The surface this nanobody covered on its target, a HutD family protein from Fluviicola, was a patch of strands and adjoining loops, with acidic side chains scattered among hydrophobic ones. All the structures and binding outcomes here came from computation, and none was measured.

Target sequence: MKILTEADFRSSTWSGGTTTQLIISPEGASLEERNFDWRISTAVVKTEVSDFTVFHGYERILIPLKGKLEMEHRTPNGVIRQDVSEFELARFSGEWSTKGKGKITDFNIFFKPVYHPKLHISHFSGETEVVLPETTDMVFLESGSCTAGIRFIHAPALLLIEDSEKVQLACSKDSRIISIELDLVD

Starting nanobody (VHH, 119 residues): EVQLVESGGGLVQAGGSLRLFCAASGFTVSKSYMAWLRQAPGKRREWVALIKHSGRTRYAKSVKDRFTISRDNAKNTVSLQMNSLKPEDTAIYFCAKFRRLDLYGSASWGQGTQVTVSS

Computed backbone of the complex, before any changes:
Amino acid sequence: MKILTEADFRSSTWSGGTTTQLIISPEGASLEERNFDWRISTAVVKTEVSDFTVFHGYERILIPLKGKLEMEHRTPNGVIRQDVSEFELARFSGEWSTKGKGKITDFNIFFKPVYHPKLHISHFSGETEVVLPETTDMVFLESGSCTAGIRFIHAPALLLIEDSEKVQLACSKDSRIISIELDLVD
Amino acid sequence: EVQLVESGGGLVQAGGSLRLFCAASGFTVSKSYMAWLRQAPGKRREWVALIKHSGRTRYAKSVKDRFTISRDNAKNTVSLQMNSLKPEDTAIYFCAKFRRLDLYGSASWGQGTQVTVSS
Repeated sequence: MKILTEADFRSSTWSGGTTTQLIISPEGASLEERNFDWRISTAVVKTEVSDFTVFHGYERILIPLKGKLEMEHRTPNGVIRQDVSEFELARFSGEWSTKGKGKITDFNIFFKPVYHPKLHISHFSGETEVVLPETTDMVFLESGSCTAGIRFIHAPALLLIEDSEKVQLACSKDSRIISIELDLVD
Repeated sequence: EVQLVESGGGLVQAGGSLRLFCAASGFTVSKSYMAWLRQAPGKRREWVALIKHSGRTRYAKSVKDRFTISRDNAKNTVSLQMNSLKPEDTAIYFCAKFRRLDLYGSASWGQGTQVTVSS
């Protein structure tokens, strides 16, 4: 298991907020060159209205971590409205012209359509031991802390579960994780 | 040292079958993400079949229901049964080990085995 922390993340500040890239794959790919398979990020959006950048050839999953988001998508088949509350998943095309309303903190995955990411959000009101399903590829520790064996991990952290590892986490009270299975479309 | 050696390729008529084999050394196939990829002349390398460490399998849409990926843990091998072959299946087939599921990223793979399907 590899653990990515804030020292490993790449943050940028822009006029409307801050974006933090947690991981991009393959290594050496960039969002600007649009040469990645998938990318995971968080963002703090300080503006009430945002125009989303169009990413041809990519799909998106967005989860508000703080606040709620009202989206309007301009698609070839008309306008779609999609509202998403805290810890709800919104899946939509990166090719659409999307306008968002709301000051939020969000979690994002961009991915090529061959992928079908499956996400599960868990909030632990008390100290909890979690045995991760063997299908789990990554875990984002969004808040709180956990122990994996002798390793103590503070949020924010991205846990990469590589090779057939069985992973058990001892999570603190009031911690939250996002478990990610990066699957392929059948 | 990770090594992957593909075999079982050849010339076959359309509608025929072939079975590809991948002998692995330096790691345990049952604890890894294993895949078959293929590359036709002038085309990008594309994924064909995947077996996760859990044993779950996935197939590209173009080969689903015709190809079957399997592994033999005792022999530390991965195989690809290819049925109902089409001329479009003509390619060099590669066995690969992945760290993460990034089909076009860094992987360990072998030299490949040629499959040619004649009409």

Numbering runs sequentially along each chain and follows no antibody scheme. Each mutant was made from, and ranked against, the best design up to that point, which I call the reference. Mutations were always on the binder.

L to V at position 50, in CDR2, made no real difference to predicted binding. The starting design could not be placed reliably on the target, whereas the mutant's valine rested against target L184. That hydrophobic contact brought no clear advantage, so the start remained the reference.

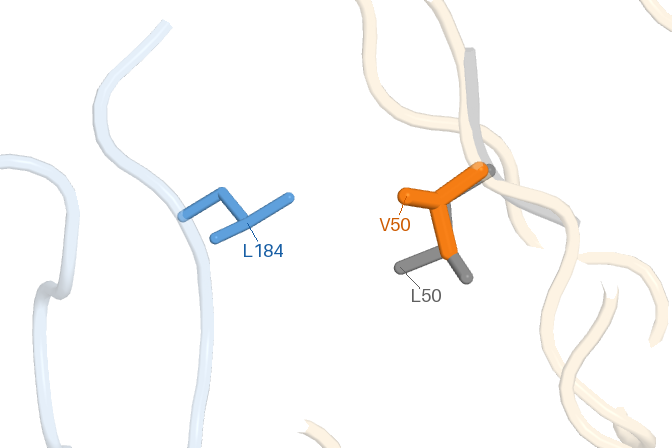
L to V at position 50, with the old side chain in gray, the new one in orange and target L184 in blue. Each close-up shows one of several predicted models, with close polar atoms joined by dashes; only those that persist from model to model count as bonds in the text.

With K to S at position 31 and L to Y at position 101 swapped in, the nanobody ended up a stronger predicted binder. It now had a defined pose: S31 in CDR1 brushed target D163 and S164, while Y101 in CDR3 made a backbone hydrogen bond to target W38 and packed against target M138 and L160. An aromatic ring plausibly suited those greasy neighbors, though neither mutation was tested alone. Both went into the new reference.

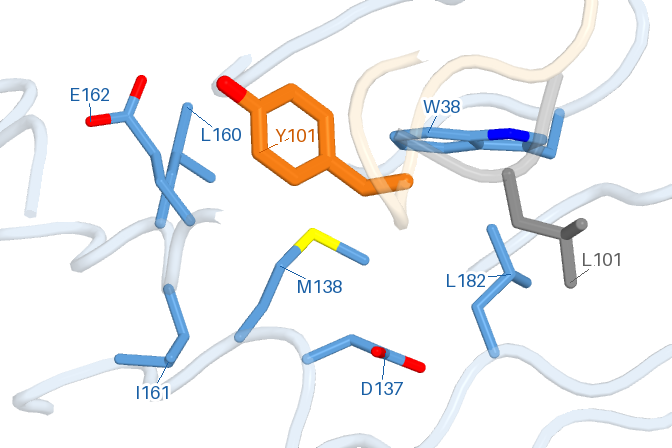
L to Y at position 101, among target residues including W38, M138 and L160.

In the mutant with R to K at position 99, the binder's modelled hold was essentially unchanged. The CDR3 arginine had only grazed target E162, and lysine kept the charge without finding a lasting partner. Elsewhere, binder L50 gained packing against target L184, and binder K64 lost it against target D186. The mutation was not kept.

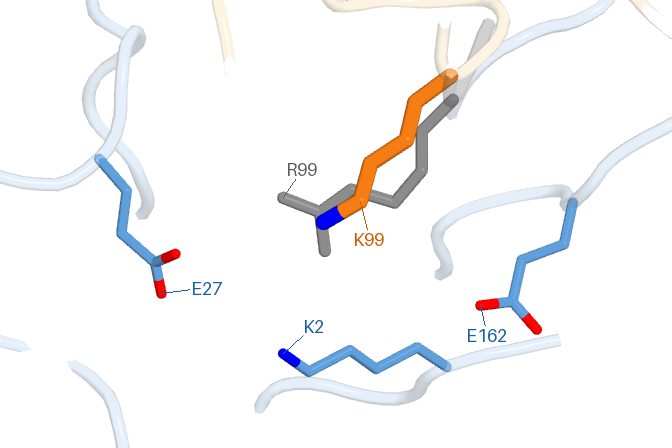
R to K at position 99, with target K2, E27 and E162.

Put simply, S to L at position 31 with K to Y at position 97 made the binder stick far less tightly in the prediction. S31 had touched the target only lightly, but K97 in CDR3 had formed a salt bridge with target D163. Tyrosine cannot supply that positive charge, which may be why no reliable pose remained.

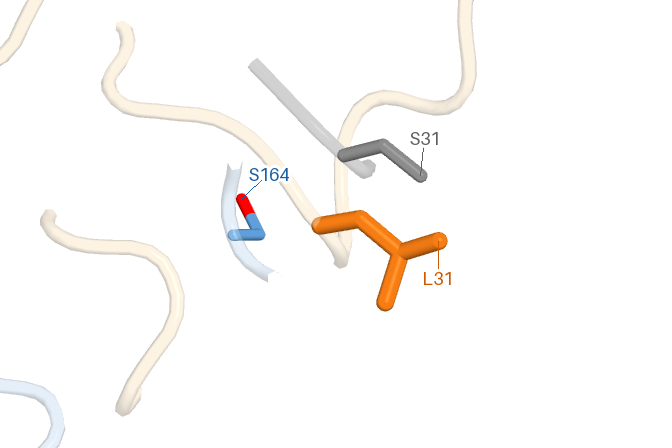
S to L at position 31, beside target S164.

S to K at position 31 plus H to P at position 53 made predicted binding worse. H53 in CDR2 had leaned on target S164, which binder S31 also brushed, so both mutations fell against the same target loop. The mutant had no dependable pose, and the pair alone could not show which was responsible.

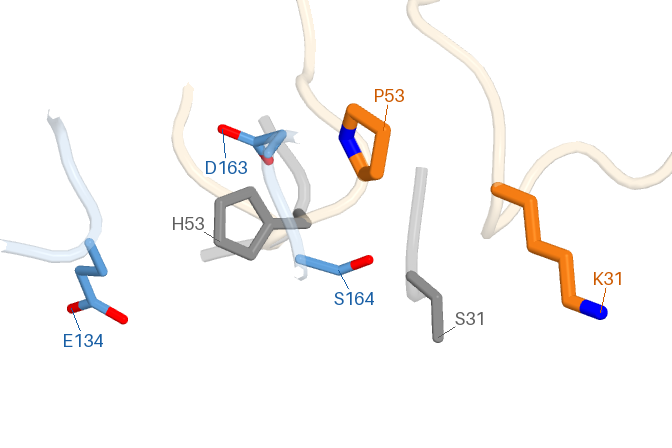
H to P at position 53 and S to K at position 31, with target E134, D163 and S164.

Swapping in H to P at position 53 by itself gave a weaker predicted binder. The pose again became uncertain, so proline was enough to do harm without the lysine. It removed the ring that had met target S164, and its restricted backbone may also have distorted CDR2.

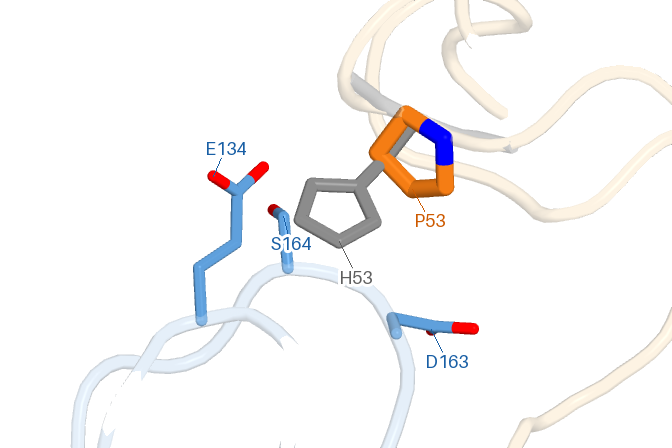
H to P at position 53, laid onto the earlier design's pose, with target E134, D163 and S164.

With Y to H at position 104, the computed hold on the target stayed about the same. The CDR3 tyrosine had lain against target D37. Histidine hydrogen-bonded to that aspartate and packed against target P26, while binder R100 picked up contact with target D163. Either polar ring seemed acceptable, and the reference kept tyrosine.

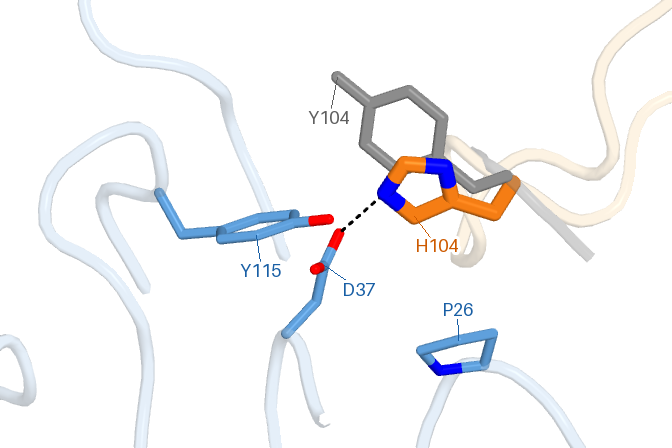
Y to H at position 104, with target P26, D37 and Y115.

In short, R to H at position 99 with G to V at position 105 was predicted to make the binder stick much less tightly. R99 had merely skimmed target E162, and G105 target P26, so those contacts hardly explained the loss of a settled pose. Perhaps CDR3 needed glycine's small size or backbone freedom, but that was not tested separately.

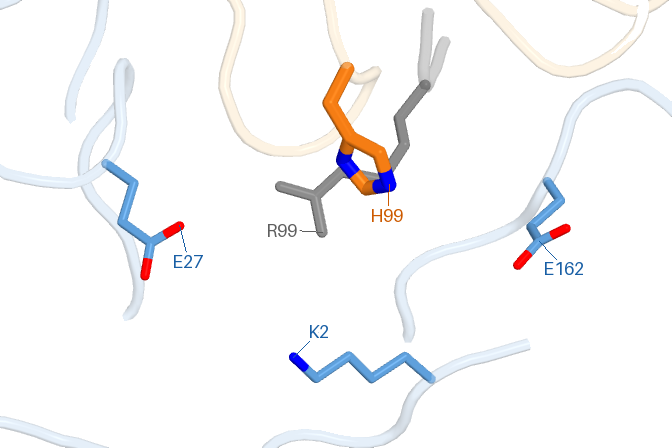
R to H at position 99, with target K2, E27 and E162.

Y to I at position 101 together with Y to R at position 104 made modelled binding far worse. Y101 had engaged target W38, M138 and L160, and Y104 had covered target D37. Arginine might look like a natural partner for that aspartate, yet no convincing pose emerged. Losing both rings may have cost CDR3 too much packing.

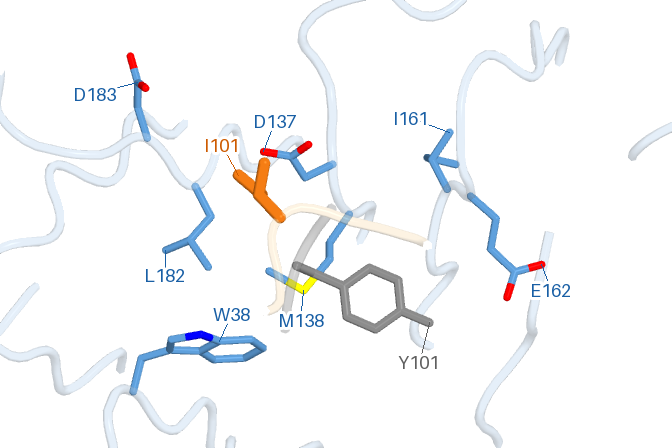
Y to I at position 101, laid onto the earlier design's pose, with target residues including W38, M138 and L182.

Once H to S at position 53 and R to N at position 58 were swapped in, the design came out a weaker predicted binder. H53 had contacted target S164, while R58, also in CDR2, had formed a salt bridge with target D183 and packed against target D186. The shorter, neutral replacements probably lacked the reach and charge for those jobs, and the mutant could not be placed with confidence.

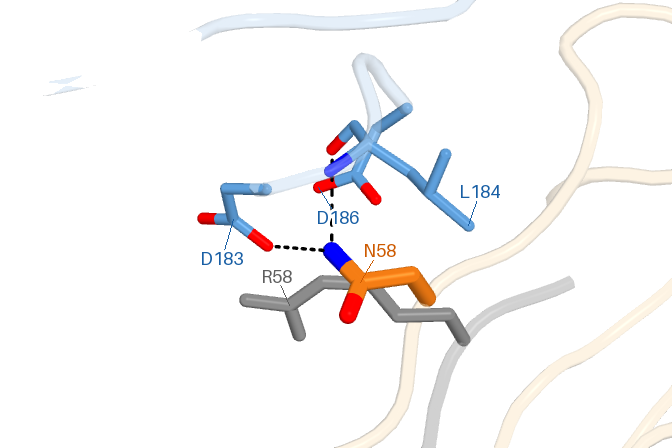
R to N at position 58, with target D183, L184 and D186.

In the mutant carrying only S to L at position 31, the predicted hold was about unchanged. Leucine brushed target D163 and S164 as serine had, although binder Y59 lost a backbone hydrogen bond to target D186 and binder Y101 lost contact with target M138. Leucine was not kept, but its harmlessness pointed to K to Y at position 97 as the likely culprit in their earlier pairing.

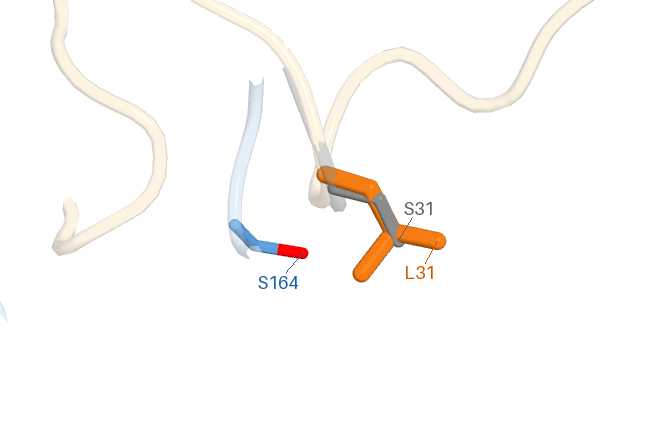
S to L at position 31, next to target S164.

Put plainly, K to Y at position 97 with Y to R at position 104 left the binder sticking far less tightly in the model. The residues that had bridged to target D163 and rested on target D37 were both gone, as was any reliable pose. This fitted a need for K97, though the arginine could also have contributed.

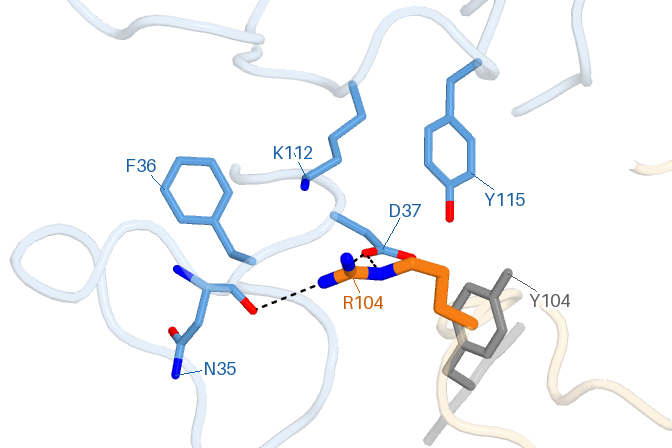
Y to R at position 104, with target residues including D37, K112 and Y115.

S to A at position 31 with K to R at position 52 worsened predicted binding. Alanine kept the faint contact with target D163 and S164, and the CDR2 arginine kept the salt bridge to target D183. The differences lay elsewhere: binder L50 and Y101 gained packing against target L184 and D137, respectively, but binder Y59 and K64 let go of target D186, and binder Y104 of target D37. The bulkier arginine may have nudged the whole interface, although alanine could not be ruled out.

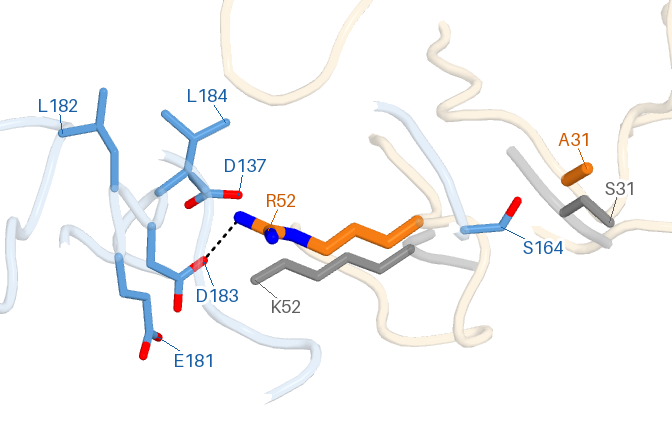
K to R at position 52 and S to A at position 31, with target residues including S164, D183 and L184.

Swapping in F to K at position 98 produced a stronger predicted binder, which became the reference. The CDR3 phenylalanine had scarcely reached target D163, and lysine had no steady contact at all, though binder R58 gained packing against target L184. Direct contacts did not explain the gain. Extra positive charge near an acidic surface was one possible reason, and a change in loop shape another.

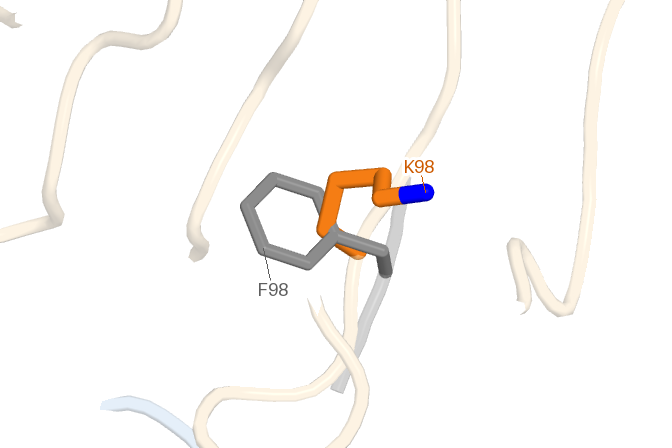
F to K at position 98, with no target residue close enough to be drawn.

For S to K at position 31 combined with A to E at position 107, the computed hold matched that of the new reference. There, binder S31 made a backbone-to-backbone hydrogen bond with target S164, and lysine preserved it, as a side-chain change often can. Position 107 in CDR3 had no lasting target contact before or after. Neither mutation was carried forward.

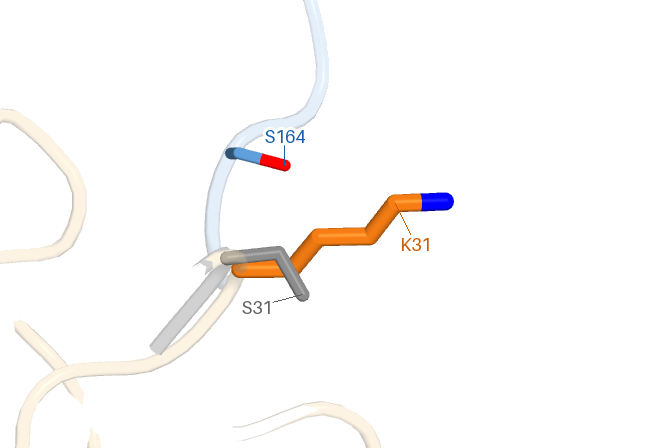
S to K at position 31, beside target S164.

Simply put, D to E at position 102 and L to I at position 103 left the binder predicted to stick much as before. Glutamate retained the hydrogen bond to target S25, and isoleucine retained the packing against target Y115 and L184. Conserving the chemistry seemed sufficient at these CDR3 positions, and the reference stood.

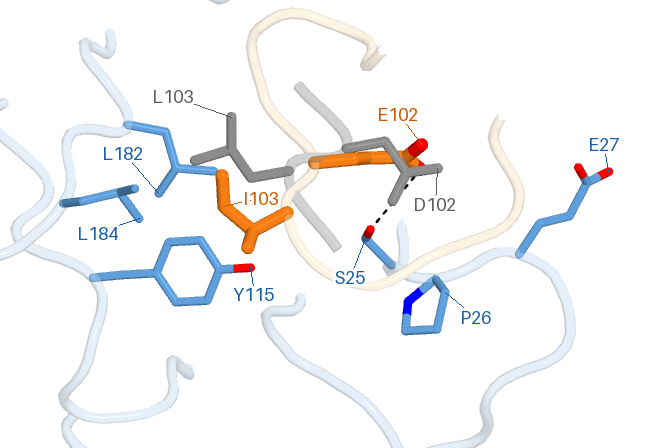
L to I at position 103 and D to E at position 102, with target residues including S25, Y115 and L184.

H to P at position 53 alongside L to I at position 103 made computed binding far worse. Isoleucine again sat against target Y115 and L184. H53, however, had hydrogen-bonded to target E134 and packed against target S164, and proline managed only a glancing touch of the serine. Binder S31 also lost its backbone bond with target S164, and binder R100 its bond to the backbone of target D163. Given its earlier effect alone, proline was the likely cause.

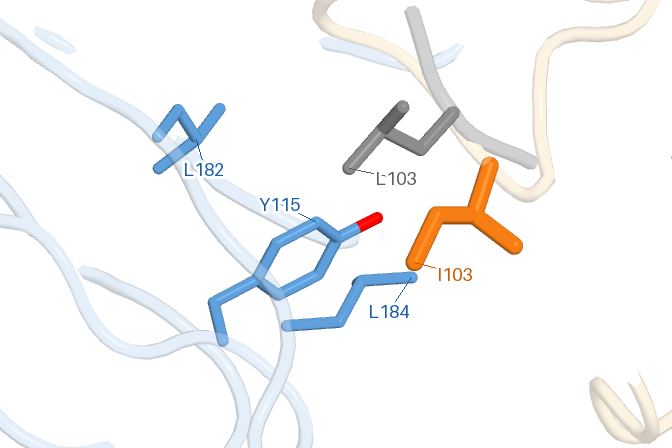
L to I at position 103, with target Y115, L182 and L184.

With S to N at position 31 and Y to S at position 101 swapped in, the nanobody ended up a stronger predicted binder, and both mutations were kept. Asparagine retained the backbone bond with target S164 and added a further hydrogen bond to it. Serine gave up tyrosine's packing against target W38, M138 and L160 and met target L184 instead. Meanwhile, binder D102 gained packing and a hydrogen bond with target W38, and binder R100 settled against target D137. A smaller residue at 101 may have let its neighbors move in, but the credit belonged to the pair.

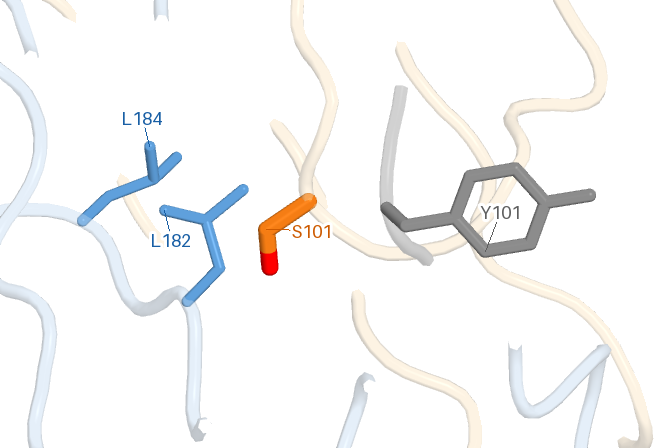
Y to S at position 101, with the old binder laid onto the new pose beside target L182 and L184.

That mutant was the best design overall, ranking far above the start in predicted binding, with a moderately confident interface. It differed from the start by K to N at position 31, F to K at position 98 and L to S at position 101.

Final sequence: EVQLVESGGGLVQAGGSLRLFCAASGFTVSNSYMAWLRQAPGKRREWVALIKHSGRTRYAKSVKDRFTISRDNAKNTVSLQMNSLKPEDTAIYFCAKKRRSDLYGSASWGQGTQVTVSS

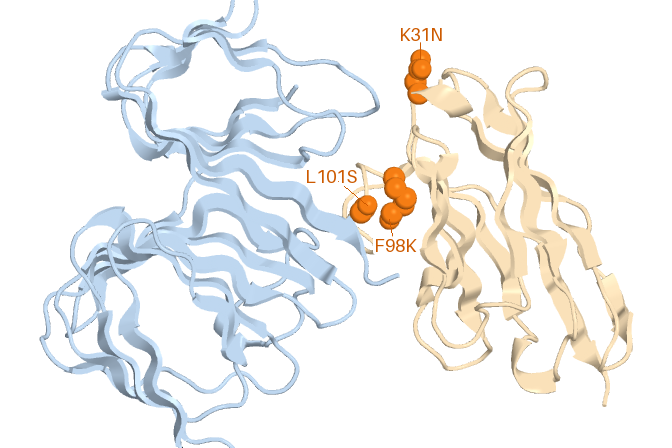
The whole final complex, with the target in pale blue, the binder in pale orange and the side chains that differ from the start as orange spheres.

Taken together, the predictions favored a binder that met this target's aspartates with positive side chains. Binder K52 and R58 paired with target D183, framework K64 with target D186, K97 with target D163, and R100 with target D137. R100 also hydrogen-bonded to the target backbone at E134, T136 and D163. Lysine was preferred over phenylalanine at 98 even without a direct partner.

They also favored hydrophobic cover for target L184, supplied by binder W47, L50 and L103 and extending to target V114 and Y115. Leucine or isoleucine served at 103, either acidic residue at 102, and tyrosine or histidine at 104. Binder H53 and N31 held target S164. Position 31 tolerated several side chains, with the best result coming from asparagine there together with serine at 101.

The clearest thing to avoid in these predictions was proline at 53, followed by tyrosine in place of K97. Arginine at 52 or 104, serine at 53, asparagine at 58, histidine at 99, isoleucine at 101, valine at 105 and alanine at 31 appeared only in losing pairs, so they warranted caution without being individually shown to do harm.